# Minibinder variants against a Sphingobacterium RNA-binding protein

Target sequence: MEVDVIEAFWNKFQDQNSEHTQVEIPPSYYFCDNQKDADECAELVQKGIKQATTHSLSGLQINEEKLPAIGDLAIVTGWDGTPKAIIKTIKVEIVQFKDITPEYAFIEGEGDKSLGYWQEVHWAYYTRELSELNLKPTIDMELVCEYFETIWPKI

Starting binder: QSEEQRELQRKLKRVHMKLNRQLRLLLEKRASGKNSEEEQRVVEIKIGVIKMFMAQINAIIAELQ

Every structure and binding outcome here is a prediction; nothing has been measured.

## Step 1: M17->K and R24->F

The starting binder is the current lead, and both changes fall on its first helix. M17 packs against target D33 and makes a backbone hydrogen bond to target Y30. R24 lies against target Y29, hydrogen-bonds to it and forms a salt bridge with target E65.

The variant is predicted to be a far worse binder than the current lead and is dropped. It has no reliable placement on the target, and neither change can be blamed alone.

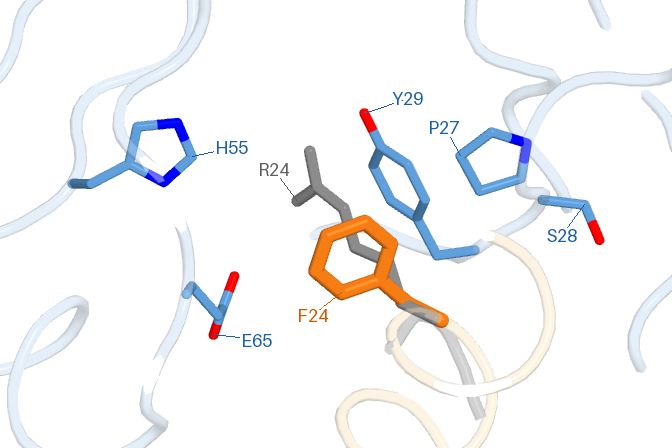
R24->F overlaid on the earlier pose, with the old side chain gray, the new one orange, and target P27, S28, Y29, H55 and E65 blue. Here and below, any dashes link polar atoms that lie close in one sampled model; the discussion ignores those that don't recur across predictions.

## Step 2: K18->S

K18, on helix 1, forms a salt bridge with target E132. The change seems to hurt predicted binding badly, so lysine stays. No clear bound arrangement emerges, plausibly because a short, neutral serine cannot replace the charge pair.

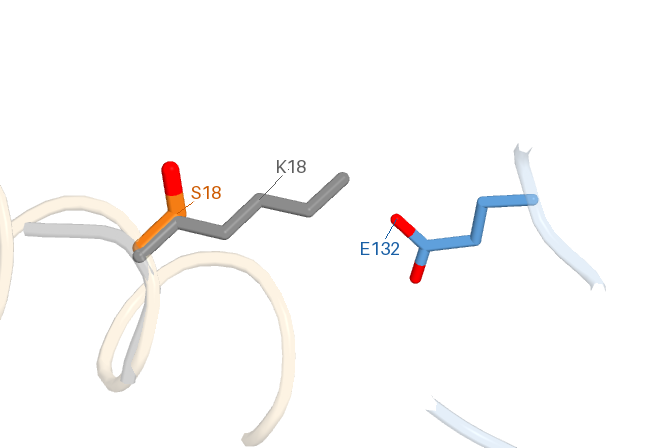
K18->S overlaid on the earlier pose, beside target E132.

## Step 3: R21->V and R24->E

Both helix 1 arginines pair with target E65, and R24 also contacts target Y29. When these changes are introduced, the modelled complex is far weaker, and neither is kept. Its geometry is uncertain, but replacing two positive charges with a hydrocarbon and an acid probably sits poorly with E65.

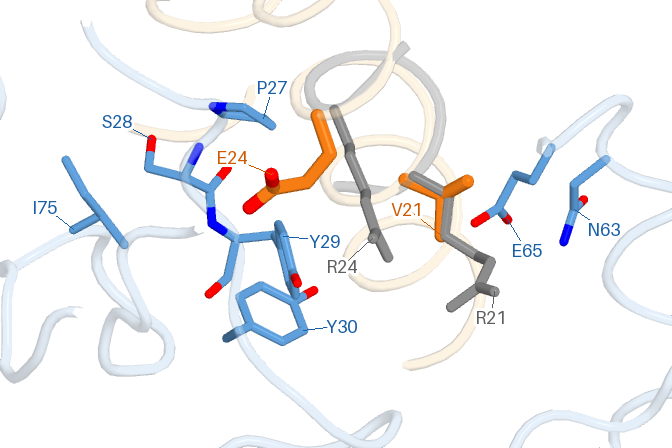
R21->V and R24->E overlaid on the earlier pose, near target Y29, N63 and E65.

## Step 4: R21->E and E28->H

R21 bridges to target E65, while E28, further along helix 1, rests on target P27. As a result of these changes, much of the predicted affinity is lost, and the current lead stands. The binder cannot be placed with confidence. Repulsion from E65 is a reasonable guess, though the histidine may contribute.

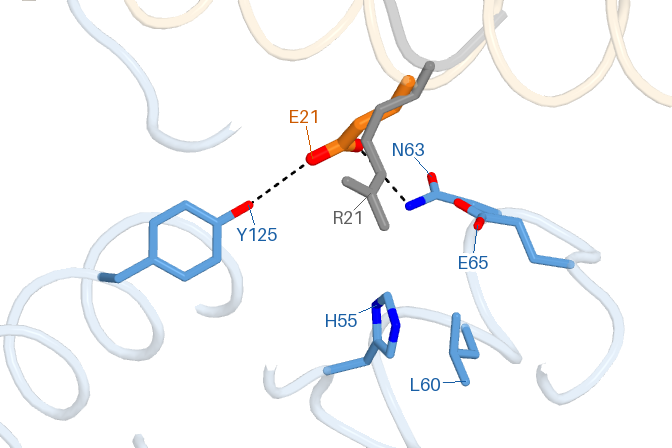
R21->E with target H55, L60, N63, E65 and Y125.

## Step 5: N20->A

N20, on helix 1, packs against target Y30 and hydrogen-bonds to its backbone. With alanine, the computed association seems to deteriorate sharply, so asparagine stays. There is no dependable pose to inspect, but a methyl group would offer less packing and no polar partner for that backbone.

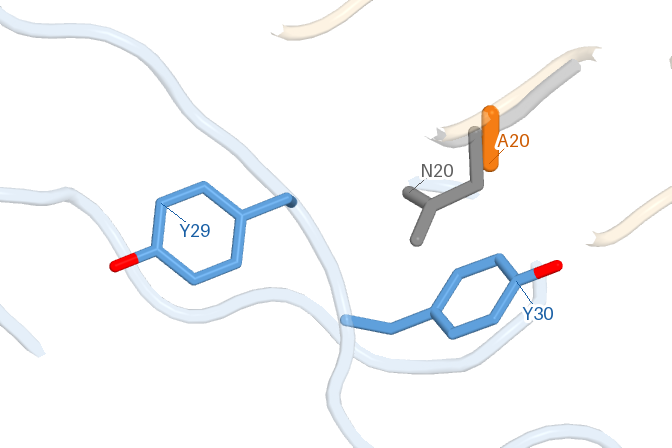
N20->A overlaid on the earlier pose, beside target Y29 and Y30.

## Step 6: K18->Y and K51->R

K18 pairs with target E132, and K51, on helix 2, with target D4. It would seem that these changes leave predicted affinity far lower, and both are discarded. The binding mode is unresolved. Arginine preserves the charge at 51, so suspicion falls on the charge lost at 18, as in step 2, although the effects are not separated.

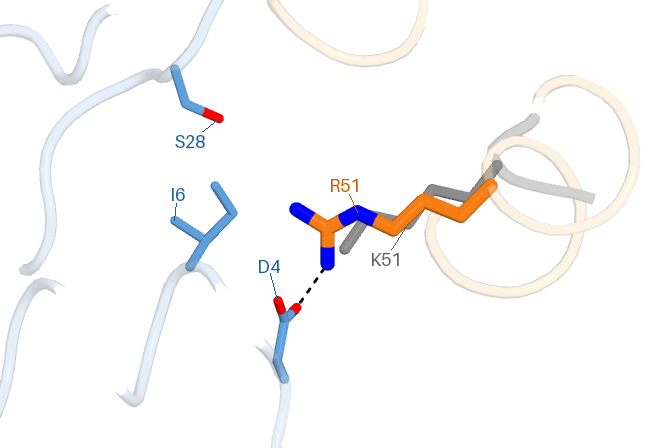
K51->R with target D4, I6 and S28.

## Step 7: M54->L

M54, on helix 2, only grazes target Y30. The leucine variant is predicted to bind far worse than the current lead and is set aside. It finds no convincing pose, and so slight an original contact does not explain the loss.

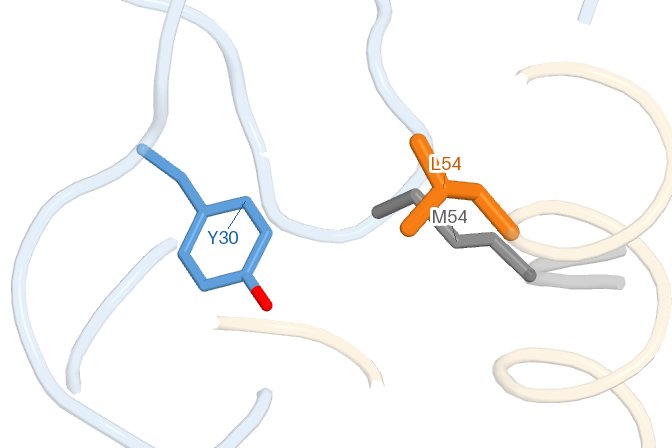
M54->L beside target Y30.

## Step 8: R24->Y

This change alone replaces the helix 1 arginine that engages target Y29 and E65. It seems to hurt modelled binding severely and is not kept. The bound geometry is unclear, but a bulky, rigid ring may fit poorly against this target loop, which would also be consistent with phenylalanine in step 1.

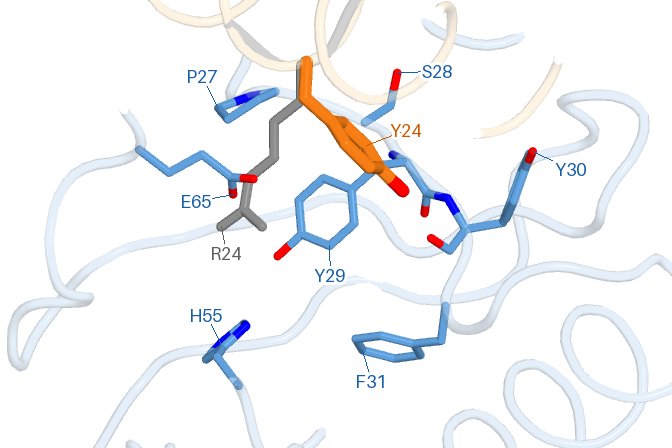
R24->Y overlaid on the earlier pose, near target P27 to F31, H55 and E65.

## Step 9: N20->I

Isoleucine replaces the helix 1 amide that bonds to the backbone of target Y30. Once it is introduced, the predicted complex is far weaker, and N20 stays. No pose is trustworthy. Isoleucine restores the bulk that alanine lacks, so polarity or shape probably matters beyond size.

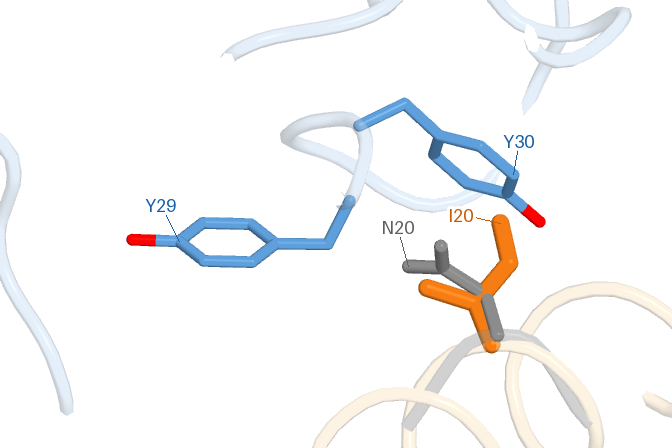
N20->I overlaid on the earlier pose, beside target Y29 and Y30.

## Step 10: R24->G

Glycine removes the helix 1 side chain that hydrogen-bonds to target Y29 and pairs with target E65. As a result, a great deal of predicted affinity is gained, and this variant becomes the current lead.

G24 only brushes target P27 and S28, and the binder shifts. K13 now packs against target N34, and R14 against target D33 and E129. H16 loses its backbone hydrogen bond to target Y30, L25 leaves target E65, and L27 leaves target P27.

Glycine usually costs helix stability, but removing bulk here may let the helix seat better overall. That reading also fits the poor predictions for variants carrying phenylalanine, tyrosine or glutamate at 24.

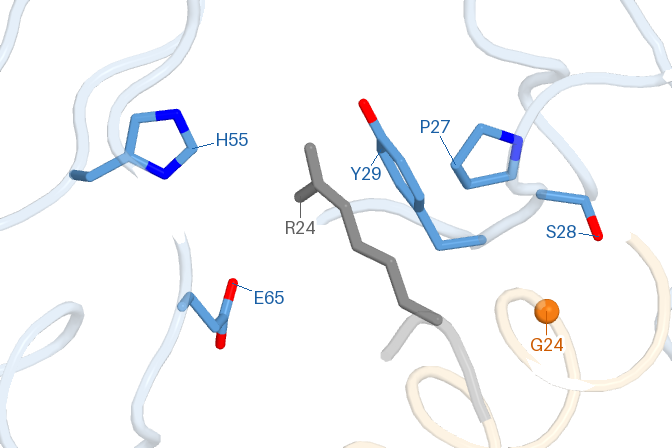
R24->G with target P27, S28, Y29, H55 and E65.

## Step 11: H16->L and N58->S

H16, on helix 1, hydrogen-bonds to target Y30 and packs against both it and target W79. N58, on helix 2, hydrogen-bonds to the same tryptophan. With these changes, the modelled association seems to deteriorate greatly, and neither carries forward.

L16 keeps only the W79 packing, and S58 makes no lasting contact. Binder K34 gains a salt bridge to target E24, but R14, R21 and L27 lose packing on target E132, Y29 and I6, respectively. The aromatic pair probably needs polar partners as well as cover.

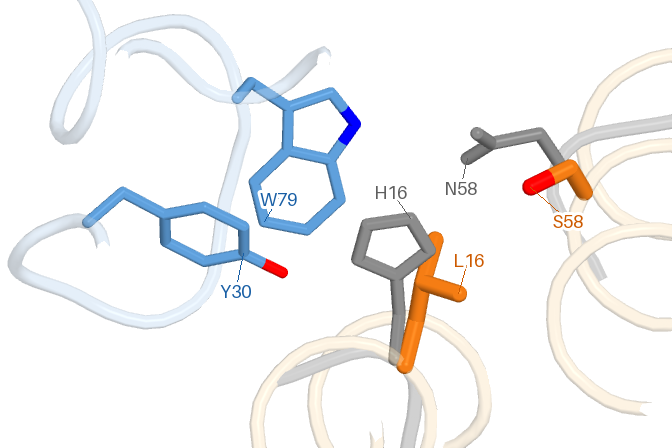
H16->L and N58->S with target Y30 and W79.

## Step 12: R14->K and L27->Q

On helix 1, R14 forms salt bridges with target D33 and E132 and also lies against target R128 and E129. L27 touches target I6. These changes appear to leave computed affinity far lower, so the current lead stands.

K14 keeps the E132 bridge and bonds to the backbone of target R128, but loses D33. Q27 trades I6 for a hydrogen bond to target S28, while binder A31 and K34 pick up target E7 and E24. Lysine may be unable to span both acids as arginine's broad head does, though the lost hydrophobic contact could also matter.

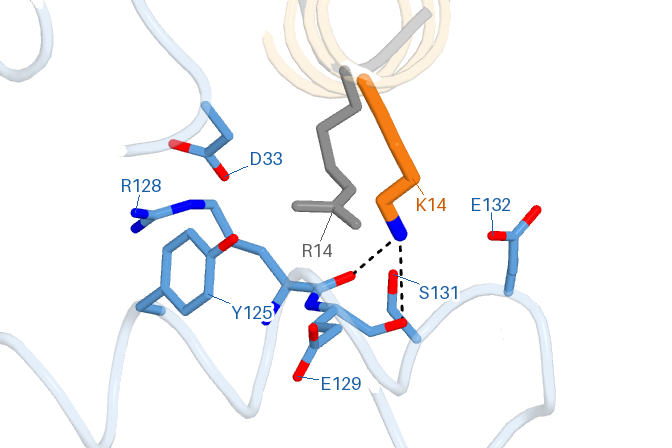
R14->K with target D33, R128, E129 and E132.

## Step 13: M17->L and K18->R

On helix 1, M17 contacts target Y30 and D33, and K18 pairs with target E132. The variant is expected to be a far worse binder than the current lead and is dropped.

L17 has no stable contact. R18 turns to target E64 and the backbone of target I62, and R14 loses packing on target R128 and E132. Both changes look conservative, yet branched leucine may fit less well than flexible methionine, or arginine may draw the helix toward another acid.

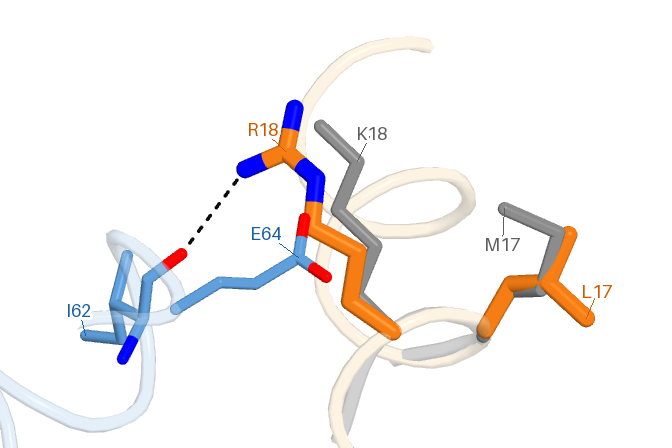
M17->L and K18->R with target I62 and E64, the old binder overlaid on the new pose.

## Step 14: N20->F

An aromatic ring replaces the helix 1 asparagine that packs against target Y30 and bonds to its backbone. This seems to hurt predicted binding heavily, and N20 is retained. No credible pose results. Together with alanine and isoleucine, this suggests a need for a compact polar side chain.

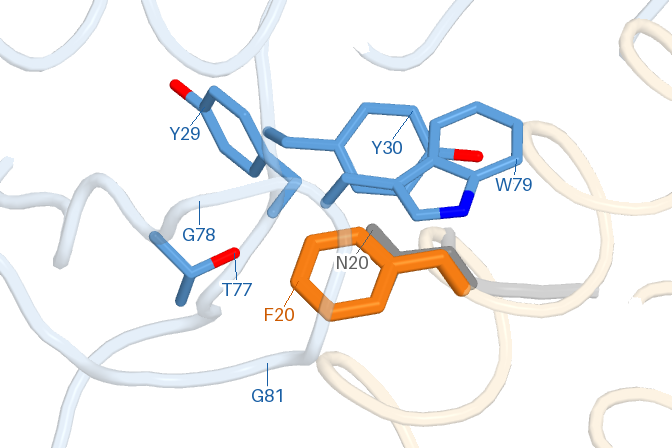
N20->F overlaid on the earlier pose, near target Y29, Y30 and W79.

## Step 15: R14->Y and E28->I

On helix 1, R14 bridges target D33 and E132, while E28 rests on target P26 and P27. When both changes are introduced, the computed complex is weaker, and neither is kept.

Y14 packs against target D33, Y125 and E129 without salt bridges, and I28 stays on the prolines. H16 regains its backbone bond to target Y30, and M17 reaches target Y125. However, binder L25, A31 and K51 lose target P27, I25 and D4, respectively. The new packing probably fails to repay the lost charge pairs.

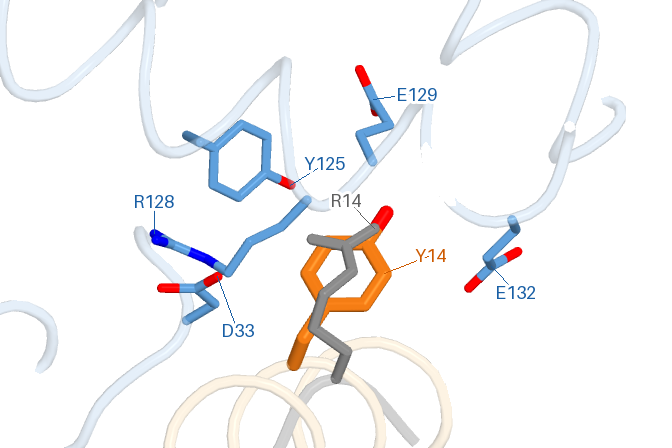
R14->Y with target D33, Y125, R128, E129 and E132.

## Step 16: K13->E and E28->Q

On helix 1, K13 lies against target N34 and W79, and E28 against target P26 and P27. As a result of these changes, predicted affinity is gained, and the variant becomes the current lead.

Both new residues keep the earlier packing. E13 adds a hydrogen bond to the backbone of target Q35, while Q28 packs against target I25 and bonds to its backbone. Binder K34 pairs with target E24. The added backbone bonds plausibly help, but neither change can be credited alone.

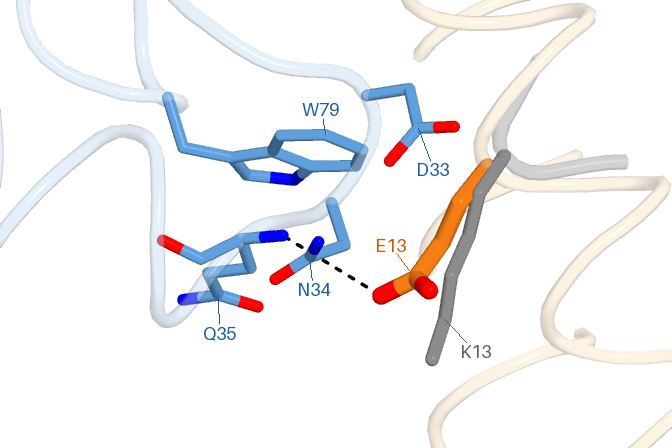
K13->E with target D33, N34, Q35 and W79.

## The resulting design

The best design overall carries K13->E, R24->G and E28->Q, and is confidently modelled in complex with the target. Its predicted binding is far better than the starting binder's.

Final sequence: QSEEQRELQRKLERVHMKLNRQLGLLLQKRASGKNSEEEQRVVEIKIGVIKMFMAQINAIIAELQ

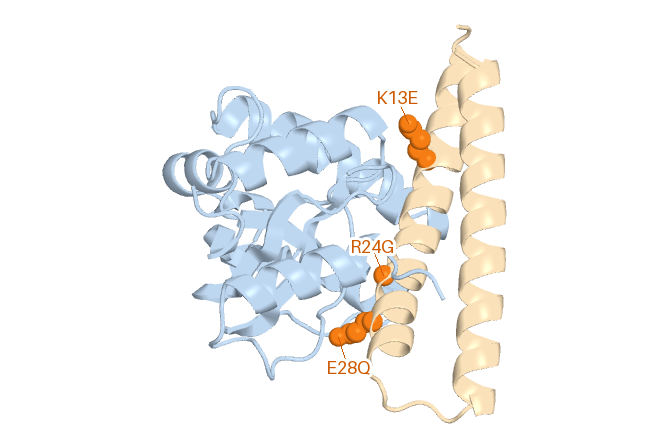
The whole final complex, with the target pale blue, the binder pale orange and side chains that differ from the start as orange spheres.

## What this target wants

The predictions favor a helix laid along the target loop from I25 to N34, with positive side chains facing the surrounding acids. Binder R14 meets target D33 and E132, K18 meets target E132, R21 meets target E65, and K51 on helix 2 meets target D4. Around target Y30 and W79, they favor polar H16, N20 and N58 alongside flexible M17. No tested replacement for N20 is tolerated, although it retains only packing in the final model. M54 is also worth keeping, for unclear reasons.

Glycine is favored at binder position 24, as are side chains at 13 and 28 that can both pack and hydrogen-bond to target backbone. Only positions 18, 20, 24 and 54 are tested alone, so the other preferences are less certain. The predictions argue against aromatic rings at 24, hydrophobic replacements at 20, removing positive charge at 14, 18 or 21, and assuming that a conservative change is safe.